# Side-chain replacements in a nanobody against a bacterial CRISPR-associated protein

The surface covered by this binder is a lysine-rich helical stretch near the start of a bacterial CRISPR-associated protein, together with a neighbouring strand and loop. The binder is a nanobody, a single antibody domain with three variable loops (CDR1 to CDR3) on a framework. All structures and outcomes here are computed predictions, and real binding may differ.

Target sequence: MLINLSNHPSNQWSGKQFKAATKKFKSVYDLPFPHISPKANSKQVELKAKKYYEKILSLFKSSKDKSNAVHLMGEMTFVFQLTQVLKKKNIKVIASTTDRIVEEKNGKKIVTFNFVRFREY

Starting nanobody: QVQLQESGGGLVQPGGSLRLSCAASGFTVSSADMSWVRQAPGEGREWVSTIYSKHNAEYYADSVKGRFTIARDNVKNTLYLLMDSLKSDDTAVYYCAREETTEEPDFYWGQGTQVTVSS

Numbering is sequential along each chain and follows no antibody scheme. In the starting model, binder framework residues V37, R45 and W47 gather around target F18, and R45 also forms a salt bridge with target D30. From the loops, binder Y52 and E99 meet target K19, while binder E100 and F107 lie against target S14 and G15.

## Round 1: E to D at position 100

Versus the best design so far, the starting nanobody, this replacement is predicted to bind worse. In CDR3, E100 rests against target S14 and hydrogen-bonds to the backbone of target G15. Aspartate keeps the charge but is one carbon shorter and makes no lasting contact. A hydrogen bond from the binder's G44 backbone to target S27 also disappears, so the cost may not be purely local.

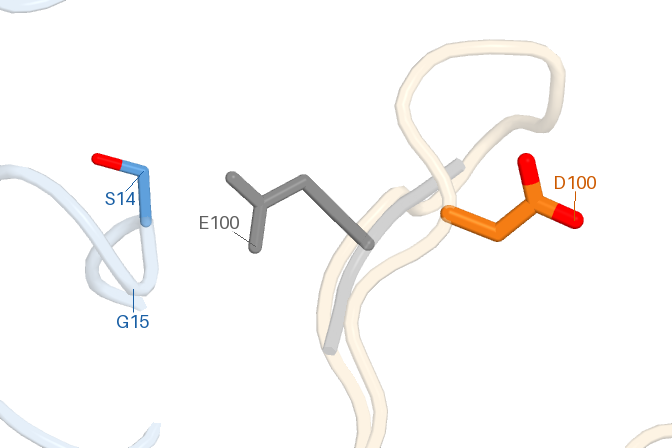
E to D at position 100 near target S14 and G15, with the old side chain gray, the new one orange and target residues blue. Each close-up shows one of several predicted models, with close polar atoms joined by dashes; the description keeps to bonds found in a majority of the models.

## Round 2: T to W at position 50

This replacement, compared with the best design so far, produces much looser predicted binding. T50 in CDR2 only grazes target K19, and with tryptophan the nanobody has no reliable placement. The large ring probably lacks room.

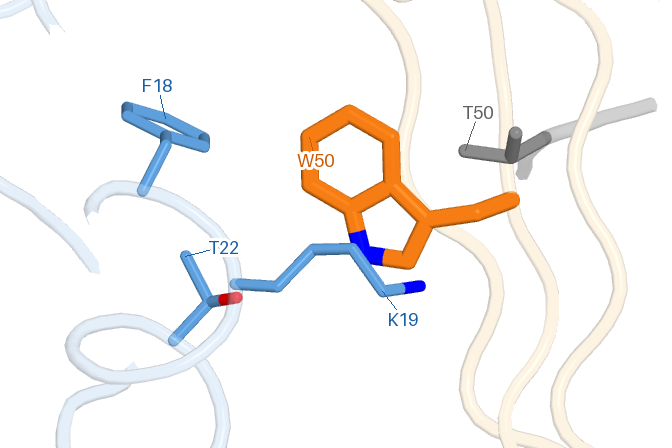
T to W at position 50, with target F18, K19 and T22.

## Round 3: T to E at position 50

With glutamate here, predicted affinity falls far below that of the best design so far. An acid near target K19 looks attractive, yet threonine's light contact gives way to an uncertain complex. Fit and the cost of burying a charge may outweigh the attraction.

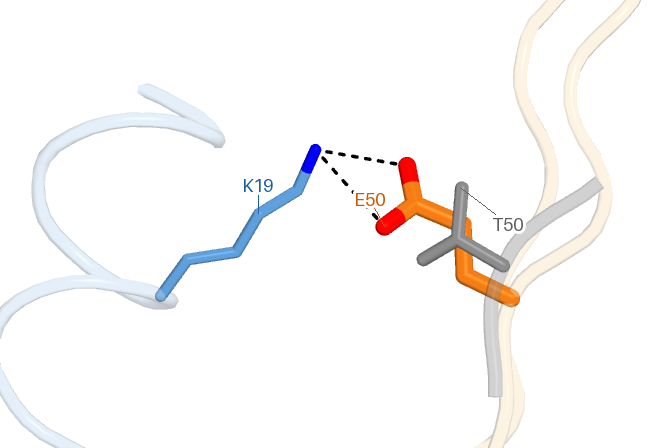
T to E at position 50, beside target K19.

## Round 4: Y to E at position 52, T to W at position 102, F to S at position 107

Versus the best design so far, this trio is expected to bind much worse. It removes the tyrosine that hydrogen-bonds to target K19 and the ring covering target S14 and G15, while binder T102 has no stable contact to lose. No dependable complex emerges, and the three effects cannot be separated.

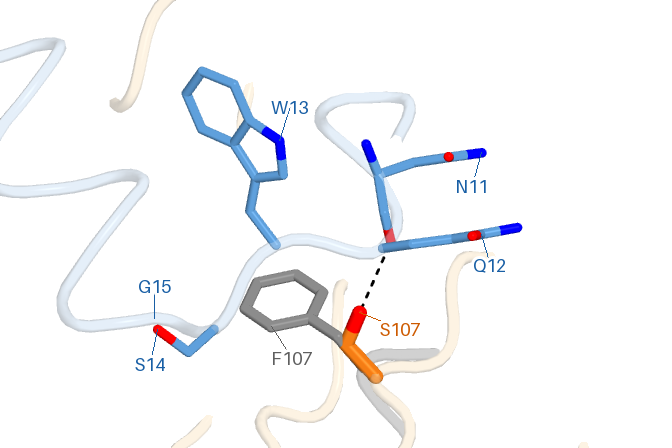
F to S at position 107, with target N11 through G15.

## Round 5: S to I at position 35, T to F at position 50, F to M at position 107

These replacements produce far looser modelled binding than the best design so far. Binder S35, in CDR1, and T50 both brush target K19, so larger hydrophobic groups might crowd it. Methionine also replaces the ring on target S14 and G15, but the new arrangement is too uncertain to read.

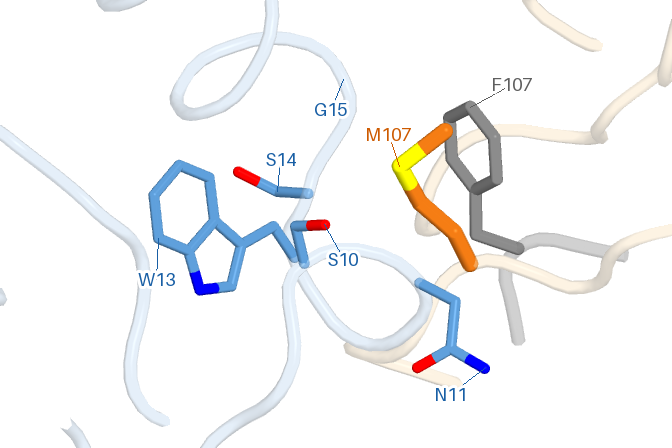
F to M at position 107, near target N11, S14 and G15.

## Round 6: Y to L at position 52, E to V at position 100, F to E at position 107

This variant's computed affinity drops sharply relative to the best design so far. Leucine and valine side chains cannot supply the original hydrogen bonds to target K19 and G15, and glutamate puts charge where a ring sits. Any of these could explain why the model cannot place the binder.

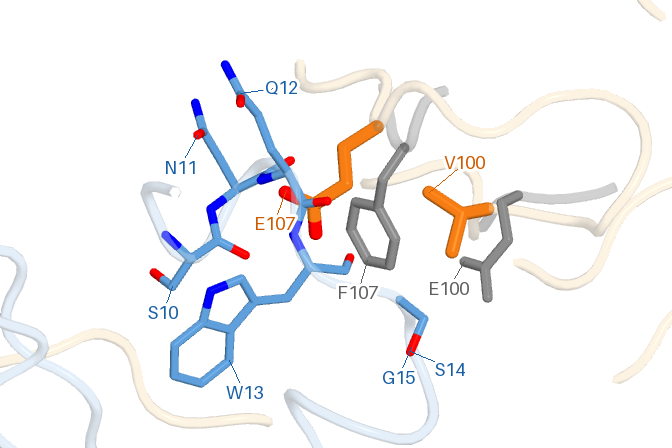
F to E at position 107 and E to V at position 100, overlaid on the earlier pose near target S10 through G15.

## Round 7: T to D at position 50, E to D at position 100, F to Q at position 107

Against the best design so far, this combination is predicted to bind much worse. It alters residues facing target K19, S14 and G15, leaving no trustworthy pose. Binder D100 is unfavorable alone, and its companions probably add to the damage.

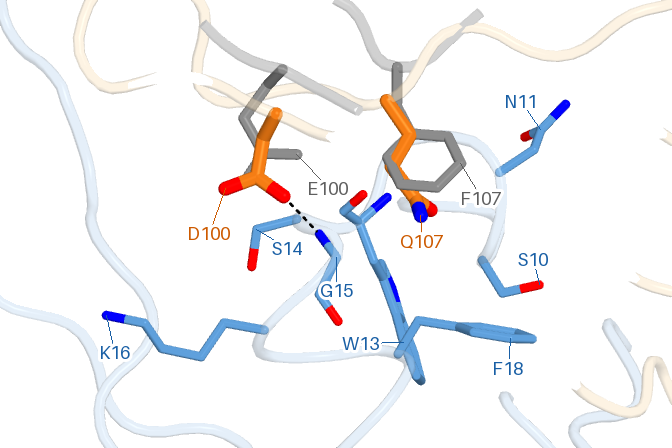
F to Q at position 107 and E to D at position 100, near target S14, G15 and F18.

## Round 8: S to F at position 35, T to V at position 50, E to D at position 100

Compared with the best design so far, these changes give much looser predicted binding. Besides repeating D100, they trade two small hydroxyl-bearing residues beside target K19 for hydrocarbons, which may suit a charged lysine poorly. The new contacts are unresolved.

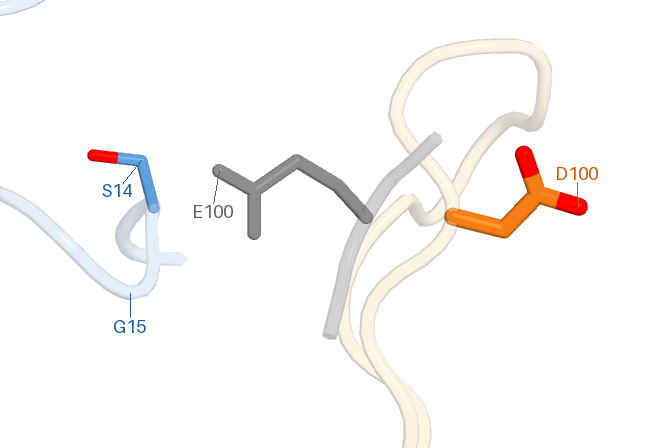
E to D at position 100, overlaid on the earlier pose beside target S14 and G15.

## Round 9: T to I at position 50, Y to M at position 52, E to I at position 99

For this variant, expected affinity is greatly decreased relative to the best design so far. Three polar neighbours of target K19 become hydrophobic, including its hydrogen-bond partner Y52 and salt-bridge partner E99. Stranding that charge could explain the absence of a convincing complex.

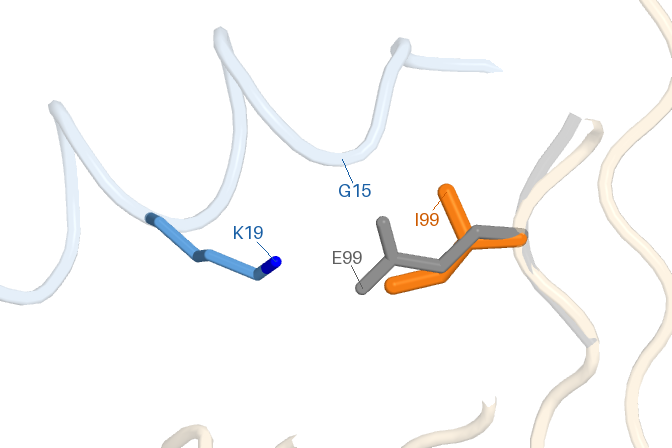
E to I at position 99, overlaid on the earlier pose beside target G15 and K19.

## Round 10: S to A at position 35, T to N at position 50, T to S at position 102

Versus the best design so far, this set binds far worse in the model, which finds no settled pose. The faint original contacts of binder S35 and T50 with target K19 do not explain so large an effect from such modest changes.

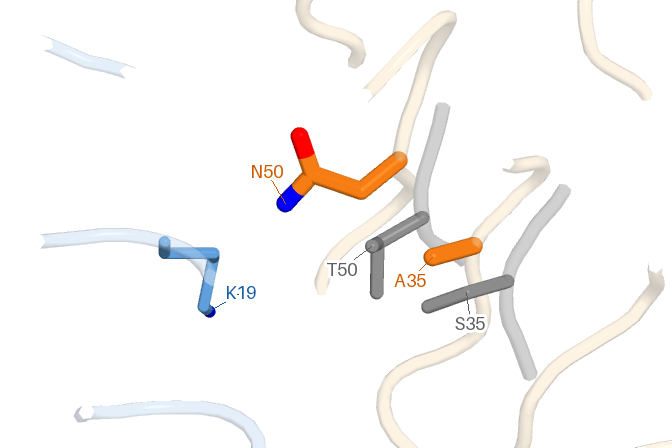
T to N at position 50 and S to A at position 35, with target K19.

## Round 11: E to D at position 104

This replacement produces looser predicted binding than the best design so far. Neither acid at this CDR3 position touches the target consistently, so contacts offer no explanation.

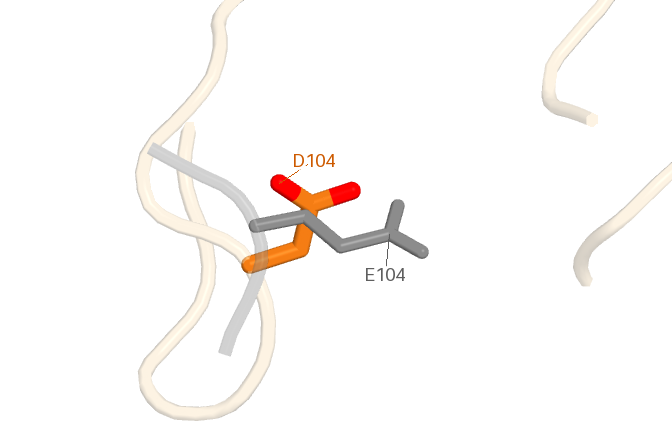
E to D at position 104, with no target residue close enough to draw.

## Round 12: E to Q at position 99, T to G at position 101, D to G at position 106

This variant's modelled affinity is decreased relative to the best design so far, and its placement is uncertain. Neutral glutamine cannot keep the salt bridge to target K19. Binder T101 and D106 have no regular target partners, though two glycines might loosen CDR3.

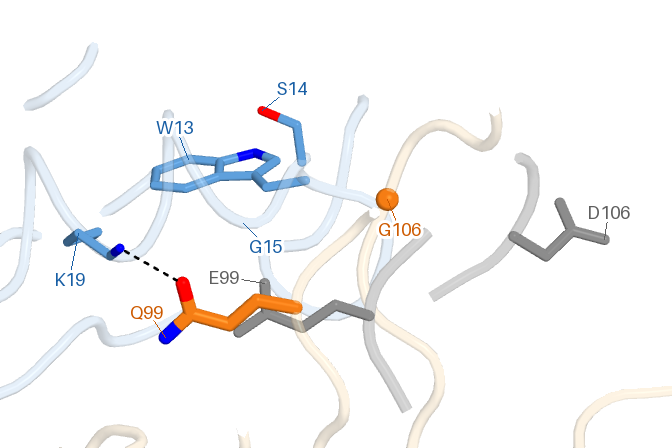
E to Q at position 99 and D to G at position 106, with target W13, S14, G15 and K19.

## Round 13: S to G at position 35, Y to L at position 52, F to W at position 107

Versus the best design so far, these replacements are predicted to bind much worse. Two hydroxyls vanish from around target K19, and the ring facing target S14 and G15 grows. Without a credible pose, their separate effects remain unknown.

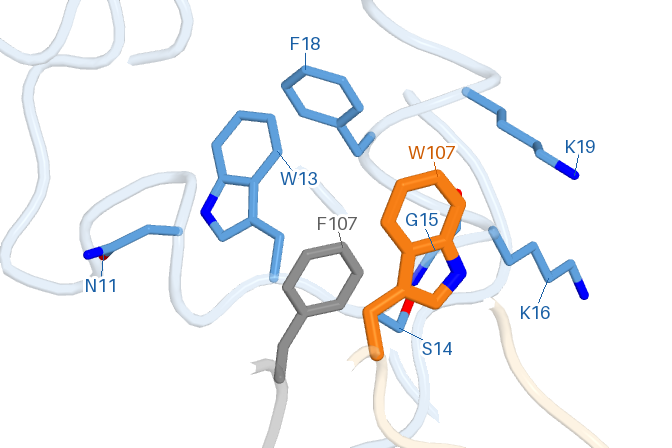
F to W at position 107, near target S14, G15, F18 and K19.

## Round 14: F to S at position 107

This replacement, compared with the best design so far, produces tighter predicted binding and is carried forward. Serine gives up the packing on target S14 and G15 and only skims target N11 and W13. Elsewhere, binder T50 gains a hydrogen bond to target K19, suggesting that a small shift in seating repays the loss. Round 4's outcome therefore probably depends on its other replacements.

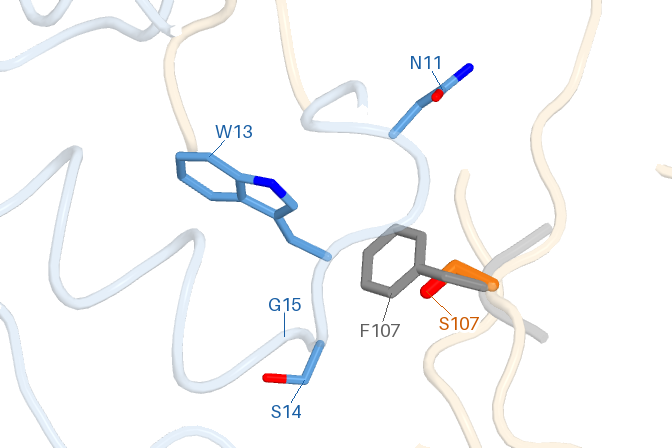
F to S at position 107, with target N11, W13, S14 and G15.

## Round 15: Y to K at position 52, E to I at position 99, E to S at position 100

This variant's predicted affinity is lower than that of the best design so far, which now carries S107. Binder I99 lies against target G15 and F18, and binder S100 retains the hydrogen bond to the G15 backbone. However, target K19 loses its salt bridge and faces a positive lysine in place of tyrosine, a likely penalty. Binder E43 also loses its contacts with target S63 and K64.

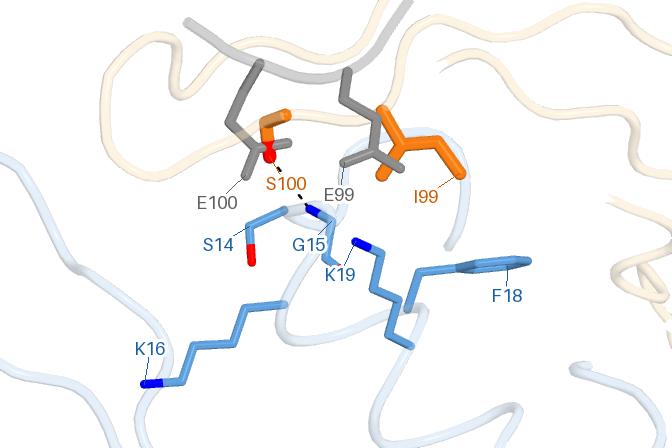
E to S at position 100 and E to I at position 99, near target G15, F18 and K19.

## Round 16: E to R at position 100, D to G at position 106, S to F at position 107

Versus the best design so far, this combination is predicted to bind better, and all three replacements are kept. Binder R100 gives up glutamate's contacts with target S14 and G15. Binder G106, where aspartate has no steady partner, forms a backbone-to-backbone hydrogen bond with target W13. The restored F107 makes another with target N11 and nestles against target S14, G15 and F18. Glycine's flexibility may let the two backbones meet, but no variant tests it alone.

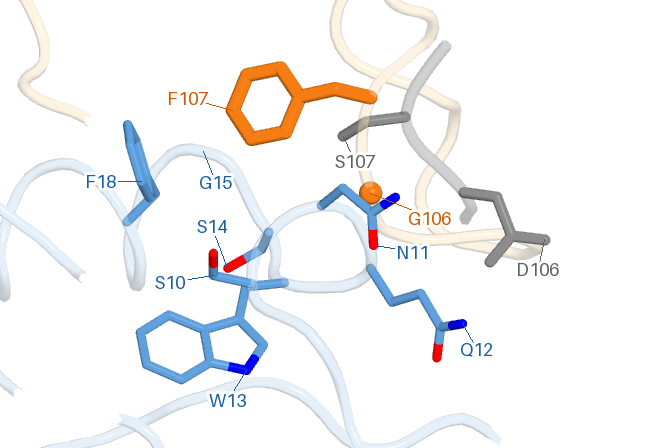
S to F at position 107 and D to G at position 106, near target N11, W13, S14, G15 and F18.

## What this target wants from a binder

The best design overall comes from round 16: QVQLQESGGGLVQPGGSLRLSCAASGFTVSSADMSWVRQAPGEGREWVSTIYSKHNAEYYADSVKGRFTIARDNVKNTLYLLMDSLKSDDTAVYYCARERTTEEPGFYWGQGTQVTVSS

It differs from the start only by E to R at position 100 and D to G at position 106, yet is predicted to bind far better. Its CDR3 also sets P105 against target S14 and pairs E103 with target K105 in a salt bridge.

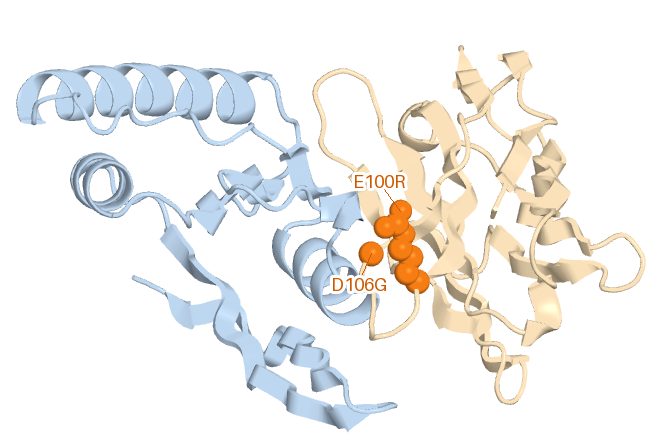
The final complex, with the target pale blue, the binder pale orange and side chains that differ from the start as orange spheres.

The predictions favor a polar setting for target K19, with hydroxyls from binder T50 and Y52 and a negative charge from E99. They also favor a CDR3 whose backbone meets target N11 and W13, as seen with R100, G106 and F107 together. Position 107 depends on context, since serine outperforms phenylalanine in the starting loop. The framework supplies V37, R45 and aromatic W47 around target F18, plus the positive charge of R45 for target D30, although these positions go untested.

The predictions argue against bulk or an acid at binder position 50, against shortening glutamate to aspartate at 100 or 104, and against combinations that strip target K19 of polar partners or put a positive charge beside it.